# Mutating an antibody Fv against a RelE/ParE family toxin

The target was a type II toxin-antitoxin system RelE/ParE family toxin from Dietzia.

Target sequence: MDVEYATKKLERTCNSSRLLKKEFGAPAGKAVEKRIVQLRTADCMDDLKYVTGKWHEMSGDLKGEWAAHLTPNWRIVVVPVGNDAVQVVRIEDYH

Starting Fv, numbered sequentially along each chain: VH: QVQLVQSGAEVKKPGSSVKVSCKASGGTDIFASIIWVRQAPGQGLEWMGRIIVAFDISNYAQKFQGRVTITADKSTTTAYMELSSLRSEDTAVYYCARRNYSFSSKSTIDWGQGTLVTVSS VL: DIQMTQSPSTLSASVGDRVTITCRASQSIENSLAWYQQKPGKAPKLLIYKASRLESGVPSRFSGSGSGTEFTLTISSLQPDDFATYYCQQYFDPVRTFGQGTKLEIK

This is the structural model for those sequences.
């Protein structure tokens, strides 16, 4: 799928291994790289059911957003854009 | 730079099967989307199917459903397309293609050199 | 499967001409359309994706437009290198489909 970013800062950070490591640390930064490759490789959101990272649609007020694990404390959140694109919305600590 | 190297030309009889290989040089950790496309002499491109090896997913065009099987071997970085119950209209050049993905840049598309399959009695 | 229909099947034009090729989908594919160029004996080359976005290294004389079911490829000033066959492809569905092609010939 095509990968878009909600902000210019997020786009710049996610396109740089150095900035990913600086912002999120080495484990989470490397996990972000892997999740973005998974998103680019998939043809649709349903393809992500078959990959590592526990991709799932969120519930409640966050319905329509999808998340995957990076580390025990960190997740990446995306939204579908049409049938063949996805926007990275945020990378967050959720504890 | 990744190259896709396909198996050599084949001559087949009607009713038989053909299995074309597509080997990625350079060995990669990235599980690419491999597609298969064919082109009969003087005709247009036909999309046959895809495989995403890391996801264990394959899909085929309706025209080929039941006759085509697309597989891959991760250890050899080789994809295969098998077409059964061959007919004269299956005479074509068969291409494999792969998008190379990285997290930080737009992907490129790499094409195999093509494999001529001729079906004649 | 989503059917893709191109017109015209063959187009004759001279260097410097503006040419337009049309592609229609049997159902809405939003903007999930690619345009490919193919020369004899060669693999196809991606020109345009997302209906209107140029692939890296593609000359700006190529442009794409459309959404939903109708799409166009335009070459604003035809060059000798542009004589080839052009294909649209939908990628809205994981089962992709090509149009039947448009051969662009020198007049």
């Amino acid at each position: 799928m095509d990968v878009e970013y909600a902000t210019k800062k997020l786009e710049r950070t996610c396109n740089s291994s150095r900035l990913l490591k600086k912002e999120f640390g080495a484990p989470a930064g490397k996990a972000v790289e892997k999740r973005i490759v998974q998103l680019r490789t998939a043809d649709c959101m349903d393809d992500l059911k078959y990959v590592t990272g526990k991709w799932h649609e969120m519930s409640g007020d966050l319905k329509g957003e999808w998340a995957a694990h990076l580390t025990p404390n960190w997740r990446i959140v995306v939204v579908p854009v049409g049938n063949d694109a996805v926007q990275v919305v945020r990378i967050e600590d959720y504890h | 730079q990744v190259q896709l190297v396909q198996s050599g030309a084949e001559v087949k009889k009607p009713g038989s099967s053909v299995k074309v290989s597509c080997k990625a040089s350079g060995g990669t950790d990235i599980f690419a989307s491999i597609i298969w496309v064919r082109q009969a002499p003087g005709q247009g491109l036909e999309w046959m199917g895809r495989i995403i090896v890391a996801f264990d997913i394959s899909n085929y065009a309706q025209k080929f459903q039941g006759r085509v099987t697309i597989t891959a071997d991760k250890s050899t970085t080789t994809a295969y397309m098998e077409l059964s119950s061959l007919r004269s209209e299956d005479t074509a050049v068969y291409y494999c293609a792969r998008r190379n993905y990285s997290f930080s840049s737009k992907s490129t598309i790499d094409w195999g050199q093509g494999t001529l399959v001729t079906v004649s009695s | 499967d989503i059917q893709m229909t191109q017109s015209p099947s063959t187009l004759s034009a001279s260097v410097g001409d503006r040419v337009t090729i049309t592609c229609r989908a049997s159902q809405s594919i939003e903007n999930s359309l690619a345009w490919y160029q193919q020369k004899p004996g060669k693999a196809p080359k991606l020109l345009i994706y997302k209906a209107s976005r140029l692939e890296s290294g593609v000359p700006s004389r190529f442009s794409g437009s459309g959404s939903g079911t109708e799409f166009t490829l335009t070459i604003s000033s035809l060059q000798p290198d542009d004589f080839a066959t052009y294909y649209c492809q939908q990628y809205f569905d994981p089962v992709r489909t090509f149009g039947q092609g448009t051969k662009l010939e020198i007049k």

All structures and binding effects were computed rather than measured.

1. The starting design received heavy-chain S105->G and light-chain F92->Y. The serine had grazed target R40, while the phenylalanine had packed against target N83 and made a backbone hydrogen bond with it. Once these mutations were made, the predicted interaction strengthened, and the variant became the parent for further changes. Glycine still grazed R40, and tyrosine kept the packing without the hydrogen bond, so the contacts did not explain the gain.

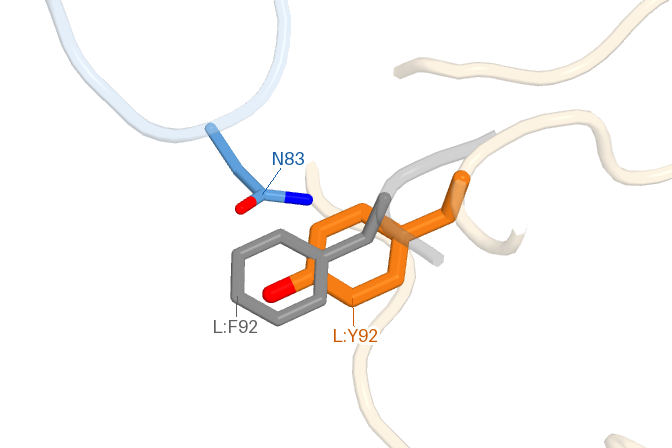
Light-chain F92->Y beside target N83, with the old side chain gray, the new one orange and the target blue. In every panel, a dashed line is a polar contact in that particular model; the text counts only contacts that most of the models share.

2. Heavy-chain Y101->V replaced a ring that lay against target R40 and T41. The prediction was that binding went up, and this variant became the parent. Valine kept the R40 contact, while light-chain P94 and R96 gained packing against target C44 and D43, respectively. The smaller side chain may have let the light chain settle closer.

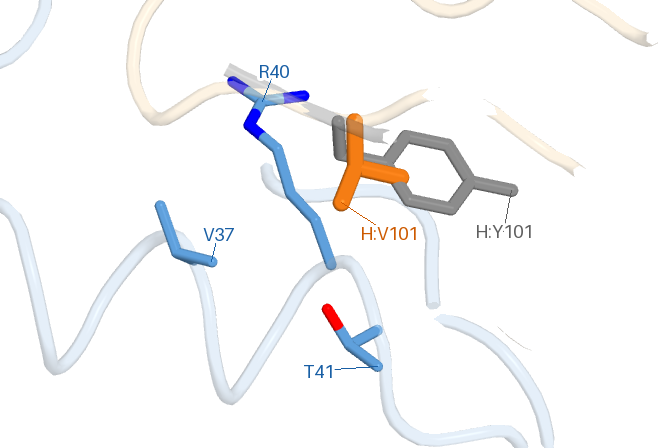
Heavy-chain Y101->V with target V37, R40 and T41.

3. Heavy-chain S104->L and light-chain S32->E replaced serines that had, respectively, touched target N15 and hydrogen-bonded to target D84. Against the target, this variant was predicted to perform worse than the parent, and it was dropped. Leucine still touched N15. Glutamate bonded to the backbone of D84 but brought two negative charges together, a plausible cost. Packing against target T41 and S17 was also reduced.

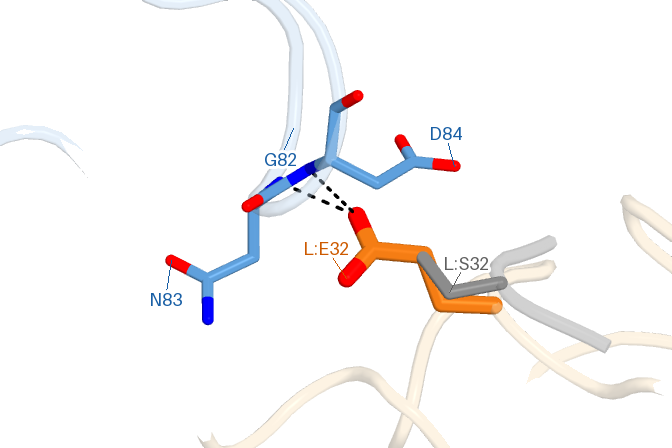
Light-chain S32->E with target G82, N83 and D84.

4. Heavy-chain F31->N, I57->L and S102->T came together. Phenylalanine had brushed target T41, isoleucine had rested on D47 and Y50, and serine had made a backbone hydrogen bond with R40. For this binder, modelled association was favored over the parent's, and all three mutations were kept. Leucine preserved the packing, asparagine had no stable partner, and threonine only skimmed target V37 and R40. Nothing in these contacts accounted for the improvement.

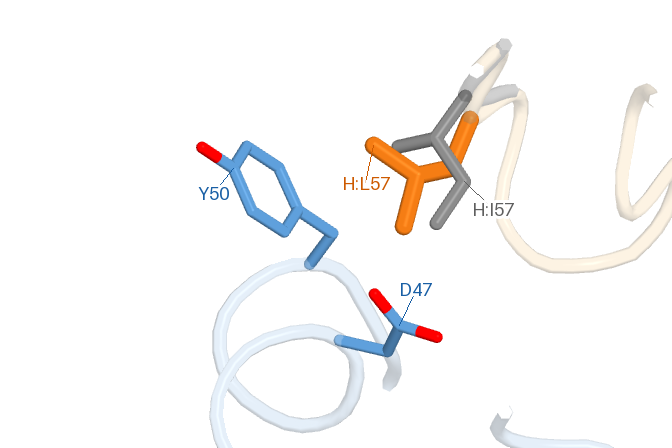
Heavy-chain I57->L with target D47 and Y50.

5. Heavy-chain D29->L, at a position without lasting target contact, was paired with light-chain S32->E, at the hydrogen bond to target D84. With both in place, the predicted interaction was undermined, and the parent stayed. Leucine found no partner, glutamate sat near target D2 and D84, and light-chain R96 lost its packing against target D43. Repulsion among the acidic side chains was the likeliest cause.

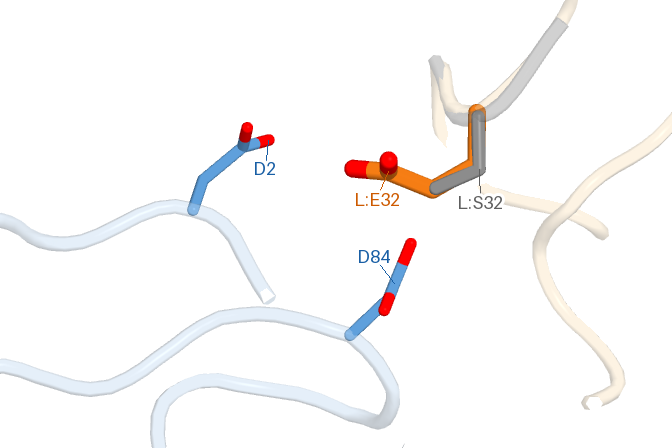
Light-chain S32->E with target D2 and D84.

6. This variant combined heavy-chain A32->V and S33->V with light-chain Y91->T and V95->L. Of the old residues, only the serine and tyrosine had reached the target, grazing T41 and packing against D84, respectively. Computed binding rose, making this the new parent. Heavy-chain V33 still grazed target T41, light-chain T91 only brushed target D84, and light-chain R53 gained a salt bridge to target D2. That bridge may have outweighed packing lost elsewhere, but no single mutation could be credited.

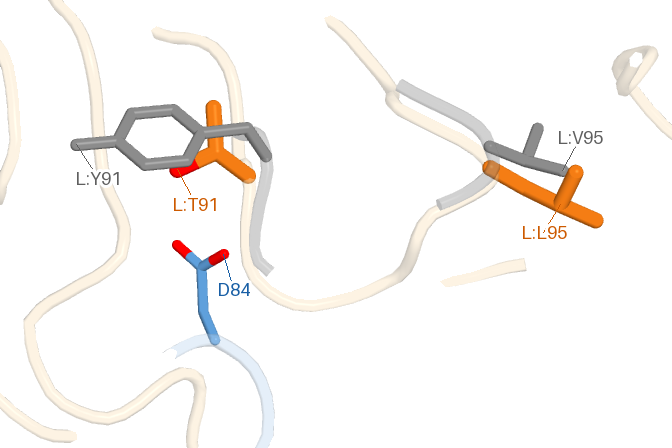
Light-chain Y91->T and V95->L with target D84.

7. Heavy-chain S104->L and light-chain S32->E were made in the new parent, where the first serine skimmed target R40 and the second bonded to D84. The variant performed worse than the parent in the prediction and was discarded. Leucine reached target N15, but glutamate lay near target D2 and D84, and light-chain K50 lost its packing against that D2. Charge repulsion probably outweighed any benefit from leucine.

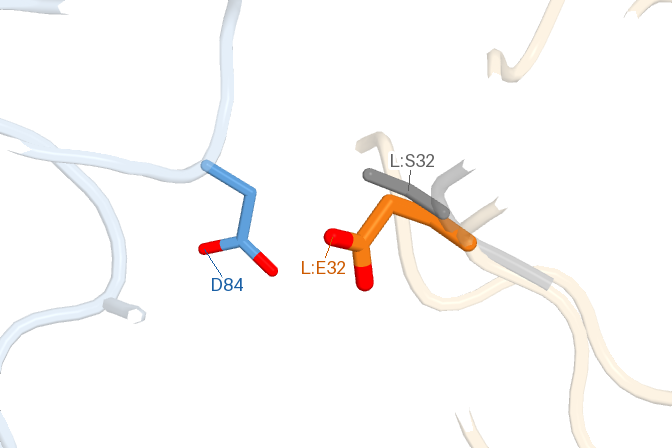
Light-chain S32->E with target D84.

8. Heavy-chain I52->F and F55->P altered one loop. Isoleucine had lightly touched target T41, A42, D43 and D47, while phenylalanine had covered Q38, T41, A42, D47 and V51. For this binder, predicted association was disfavored relative to the parent, which was retained. The new ring took over much of that patch except Q38, and proline met target Y50 and V51. Relocating the ring apparently did not compensate, although proline may also have strained the loop.

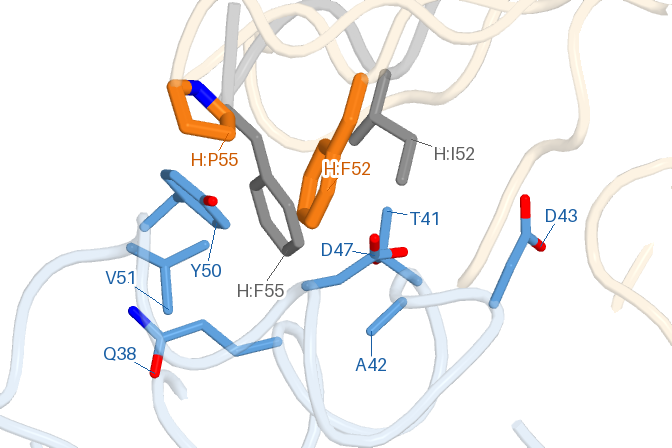
Heavy-chain I52->F and F55->P with target Q38, T41, A42, D43, D47, Y50 and V51.

9. Heavy-chain I52->R and L57->V accompanied light-chain E30->N and R96->K. Isoleucine and glutamate had made only glancing contacts, leucine had packed against target D47 and Y50, and arginine had formed a salt bridge with D43. Once these mutations were made, the modelled interaction was severely undermined, and none was kept. Heavy-chain R52 bridged target D43 and D47, but heavy-chain R50 lost its bridge to the latter, and the new valine and lysine made no stable contact. The added arginine seemingly competed with an existing one while the shorter side chains fell out of reach.

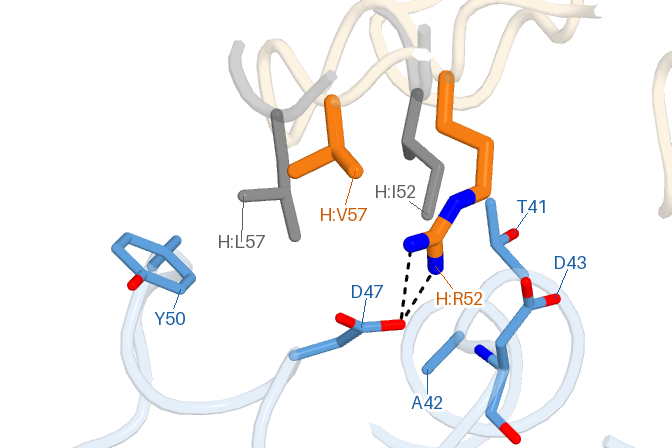
Heavy-chain I52->R and L57->V with target T41, A42, D43, D47 and Y50.

10. Heavy-chain F55->I, L57->Y and F103->D changed three hydrophobic contacts. The first two residues had packed around target D47. The third had nestled among target C14, N15, S16, L20, E33 and I36, with a backbone hydrogen bond to R40. Predicted binding fell sharply, so the parent stood. The complex could not be modelled reliably, leaving the new contacts unknown. Aspartate would plausibly suit a partly hydrophobic pocket beside target E33 poorly, but its effect was not isolated.

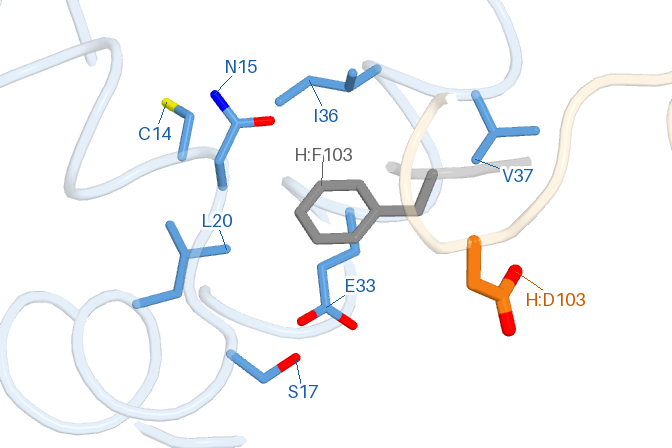
Heavy-chain F103->D with target C14, N15, S17, L20, E33, I36 and V37.

11. Heavy-chain F55->Y, L57->E and T102->Q replaced the ring spanning target Q38 and V51, the leucine on D47 and Y50, and the threonine skimming V37 and R40. This variant was predicted to perform far worse than the parent and was set aside. Tyrosine bonded to the target Q38 backbone but packed only against T41 and V51, while glutamine remained peripheral. Glutamate lay against target D47, suggesting that repulsion compounded the reduced packing.

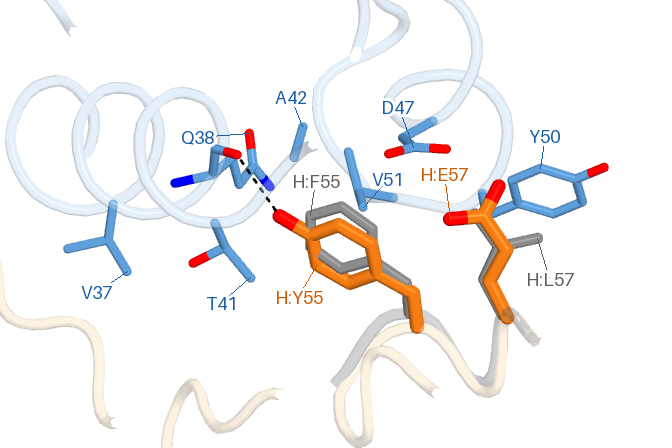
Heavy-chain F55->Y and L57->E with target V37, Q38, T41, A42, D47, Y50 and V51.

12. Heavy-chain F55->V alone replaced the ring covering target Q38, T41, A42, D47 and V51. For this binder, computed association was less favorable than for the parent, which remained. Valine reached only target Y50 and V51. Although heavy-chain R99 gained a hydrogen bond to the target R40 backbone, the small side chain apparently left too much of the patch uncovered.

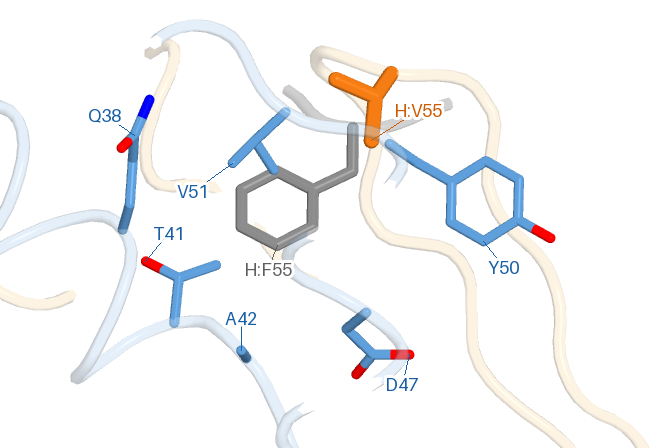
Heavy-chain F55->V with target Q38, T41, A42, D47, Y50 and V51.

13. Light-chain S32->E alone replaced the serine hydrogen-bonded to target D84. Once it was made, the predicted interaction weakened, and serine was retained. Glutamate pressed against the like-charged D84, and light-chain packing against target D2 and C44 was lost. This mutation was thus unfavorable by itself, supporting repulsion as an explanation for variants 3, 5 and 7.

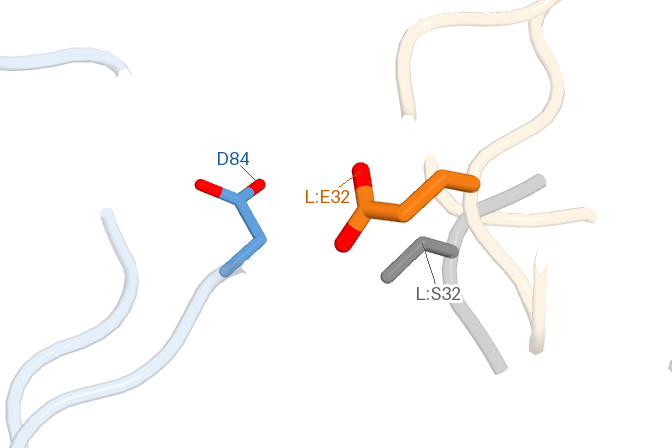
Light-chain S32->E beside target D84.

14. Heavy-chain R50->S joined light-chain T91->I and R96->Y. Both arginines had formed salt bridges with target D43, the heavy-chain one also with D47, and threonine had brushed D84. Binding was predicted to drop steeply, and the parent was kept. Serine and isoleucine made no lasting contact, while tyrosine hydrogen-bonded to target D43. Losing the charge pairs, along with that between light-chain R53 and target D2, probably drove the decline.

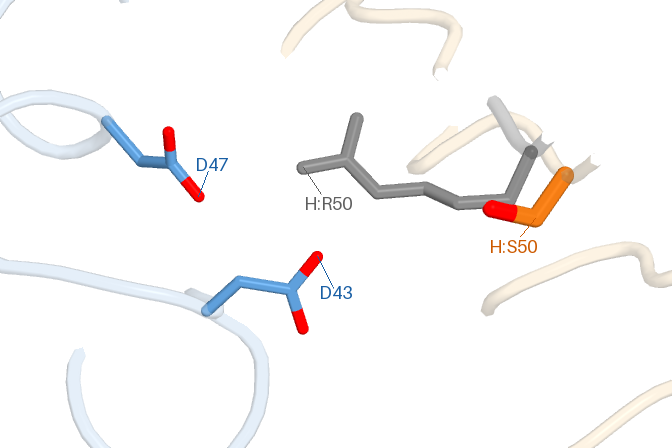
Heavy-chain R50->S with target D43 and D47.

15. Heavy-chain N31->Y and F55->E replaced an asparagine that by now rested on target V37 and the ring over Q38, T41, A42, D47 and V51. The variant's predicted performance was worse than the parent's, and it was not adopted. Tyrosine spread across target K34, V37 and Q38. Glutamate touched target V51 and hydrogen-bonded to Q38 and the T52 backbone, but these additions apparently could not replace the ring's packing.

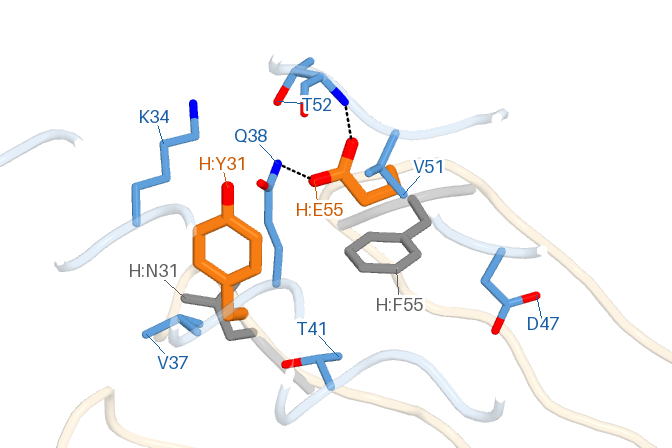
Heavy-chain N31->Y and F55->E with target K34, V37, Q38, T41, D47, V51 and T52.

The best design was variant 6, which also carried the mutations of variants 1, 2 and 4. It was predicted to bind far better than the starting Fv, with a confidently modelled interface.

Final sequence: VH: QVQLVQSGAEVKKPGSSVKVSCKASGGTDINVVIIWVRQAPGQGLEWMGRIIVAFDLSNYAQKFQGRVTITADKSTTTAYMELSSLRSEDTAVYYCARRNVTFSGKSTIDWGQGTLVTVSS VL: DIQMTQSPSTLSASVGDRVTITCRASQSIENSLAWYQQKPGKAPKLLIYKASRLESGVPSRFSGSGSGTEFTLTISSLQPDDFATYYCQQTYDPLRTFGQGTKLEIK

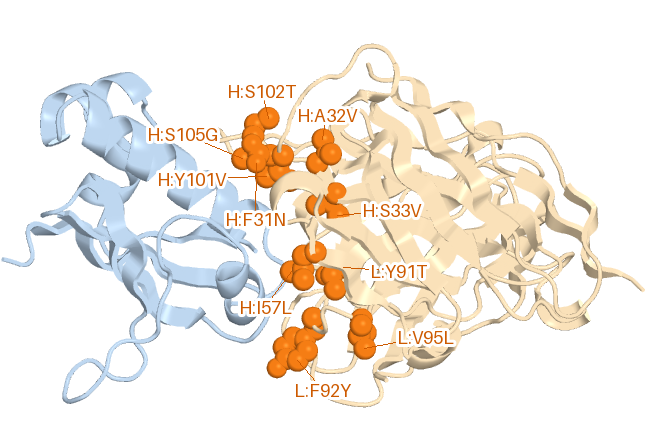
The final complex, with the target pale blue, the binder pale orange and side chains that differ from the start as orange spheres.

The predictions favored phenylalanine at heavy-chain 55, over target T41 and V51, and at heavy-chain 103, against target L20 and I36, although the latter was never changed alone. Compact hydrophobic residues supported them: heavy-chain L57 on target Y50, and heavy-chain V101, preferred over tyrosine, on target R40. The target's acidic residues were best met by positive or small polar side chains: heavy-chain R50 and light-chain R96 at the target D43/D47 patch, and light-chain K50, R53 and S32 around target D2 and D84. The predictions argued against replacing either ring, removing the arginines at target D43, or introducing negative charge at light-chain 32 and, less certainly, at heavy-chain 55, 57 and 103.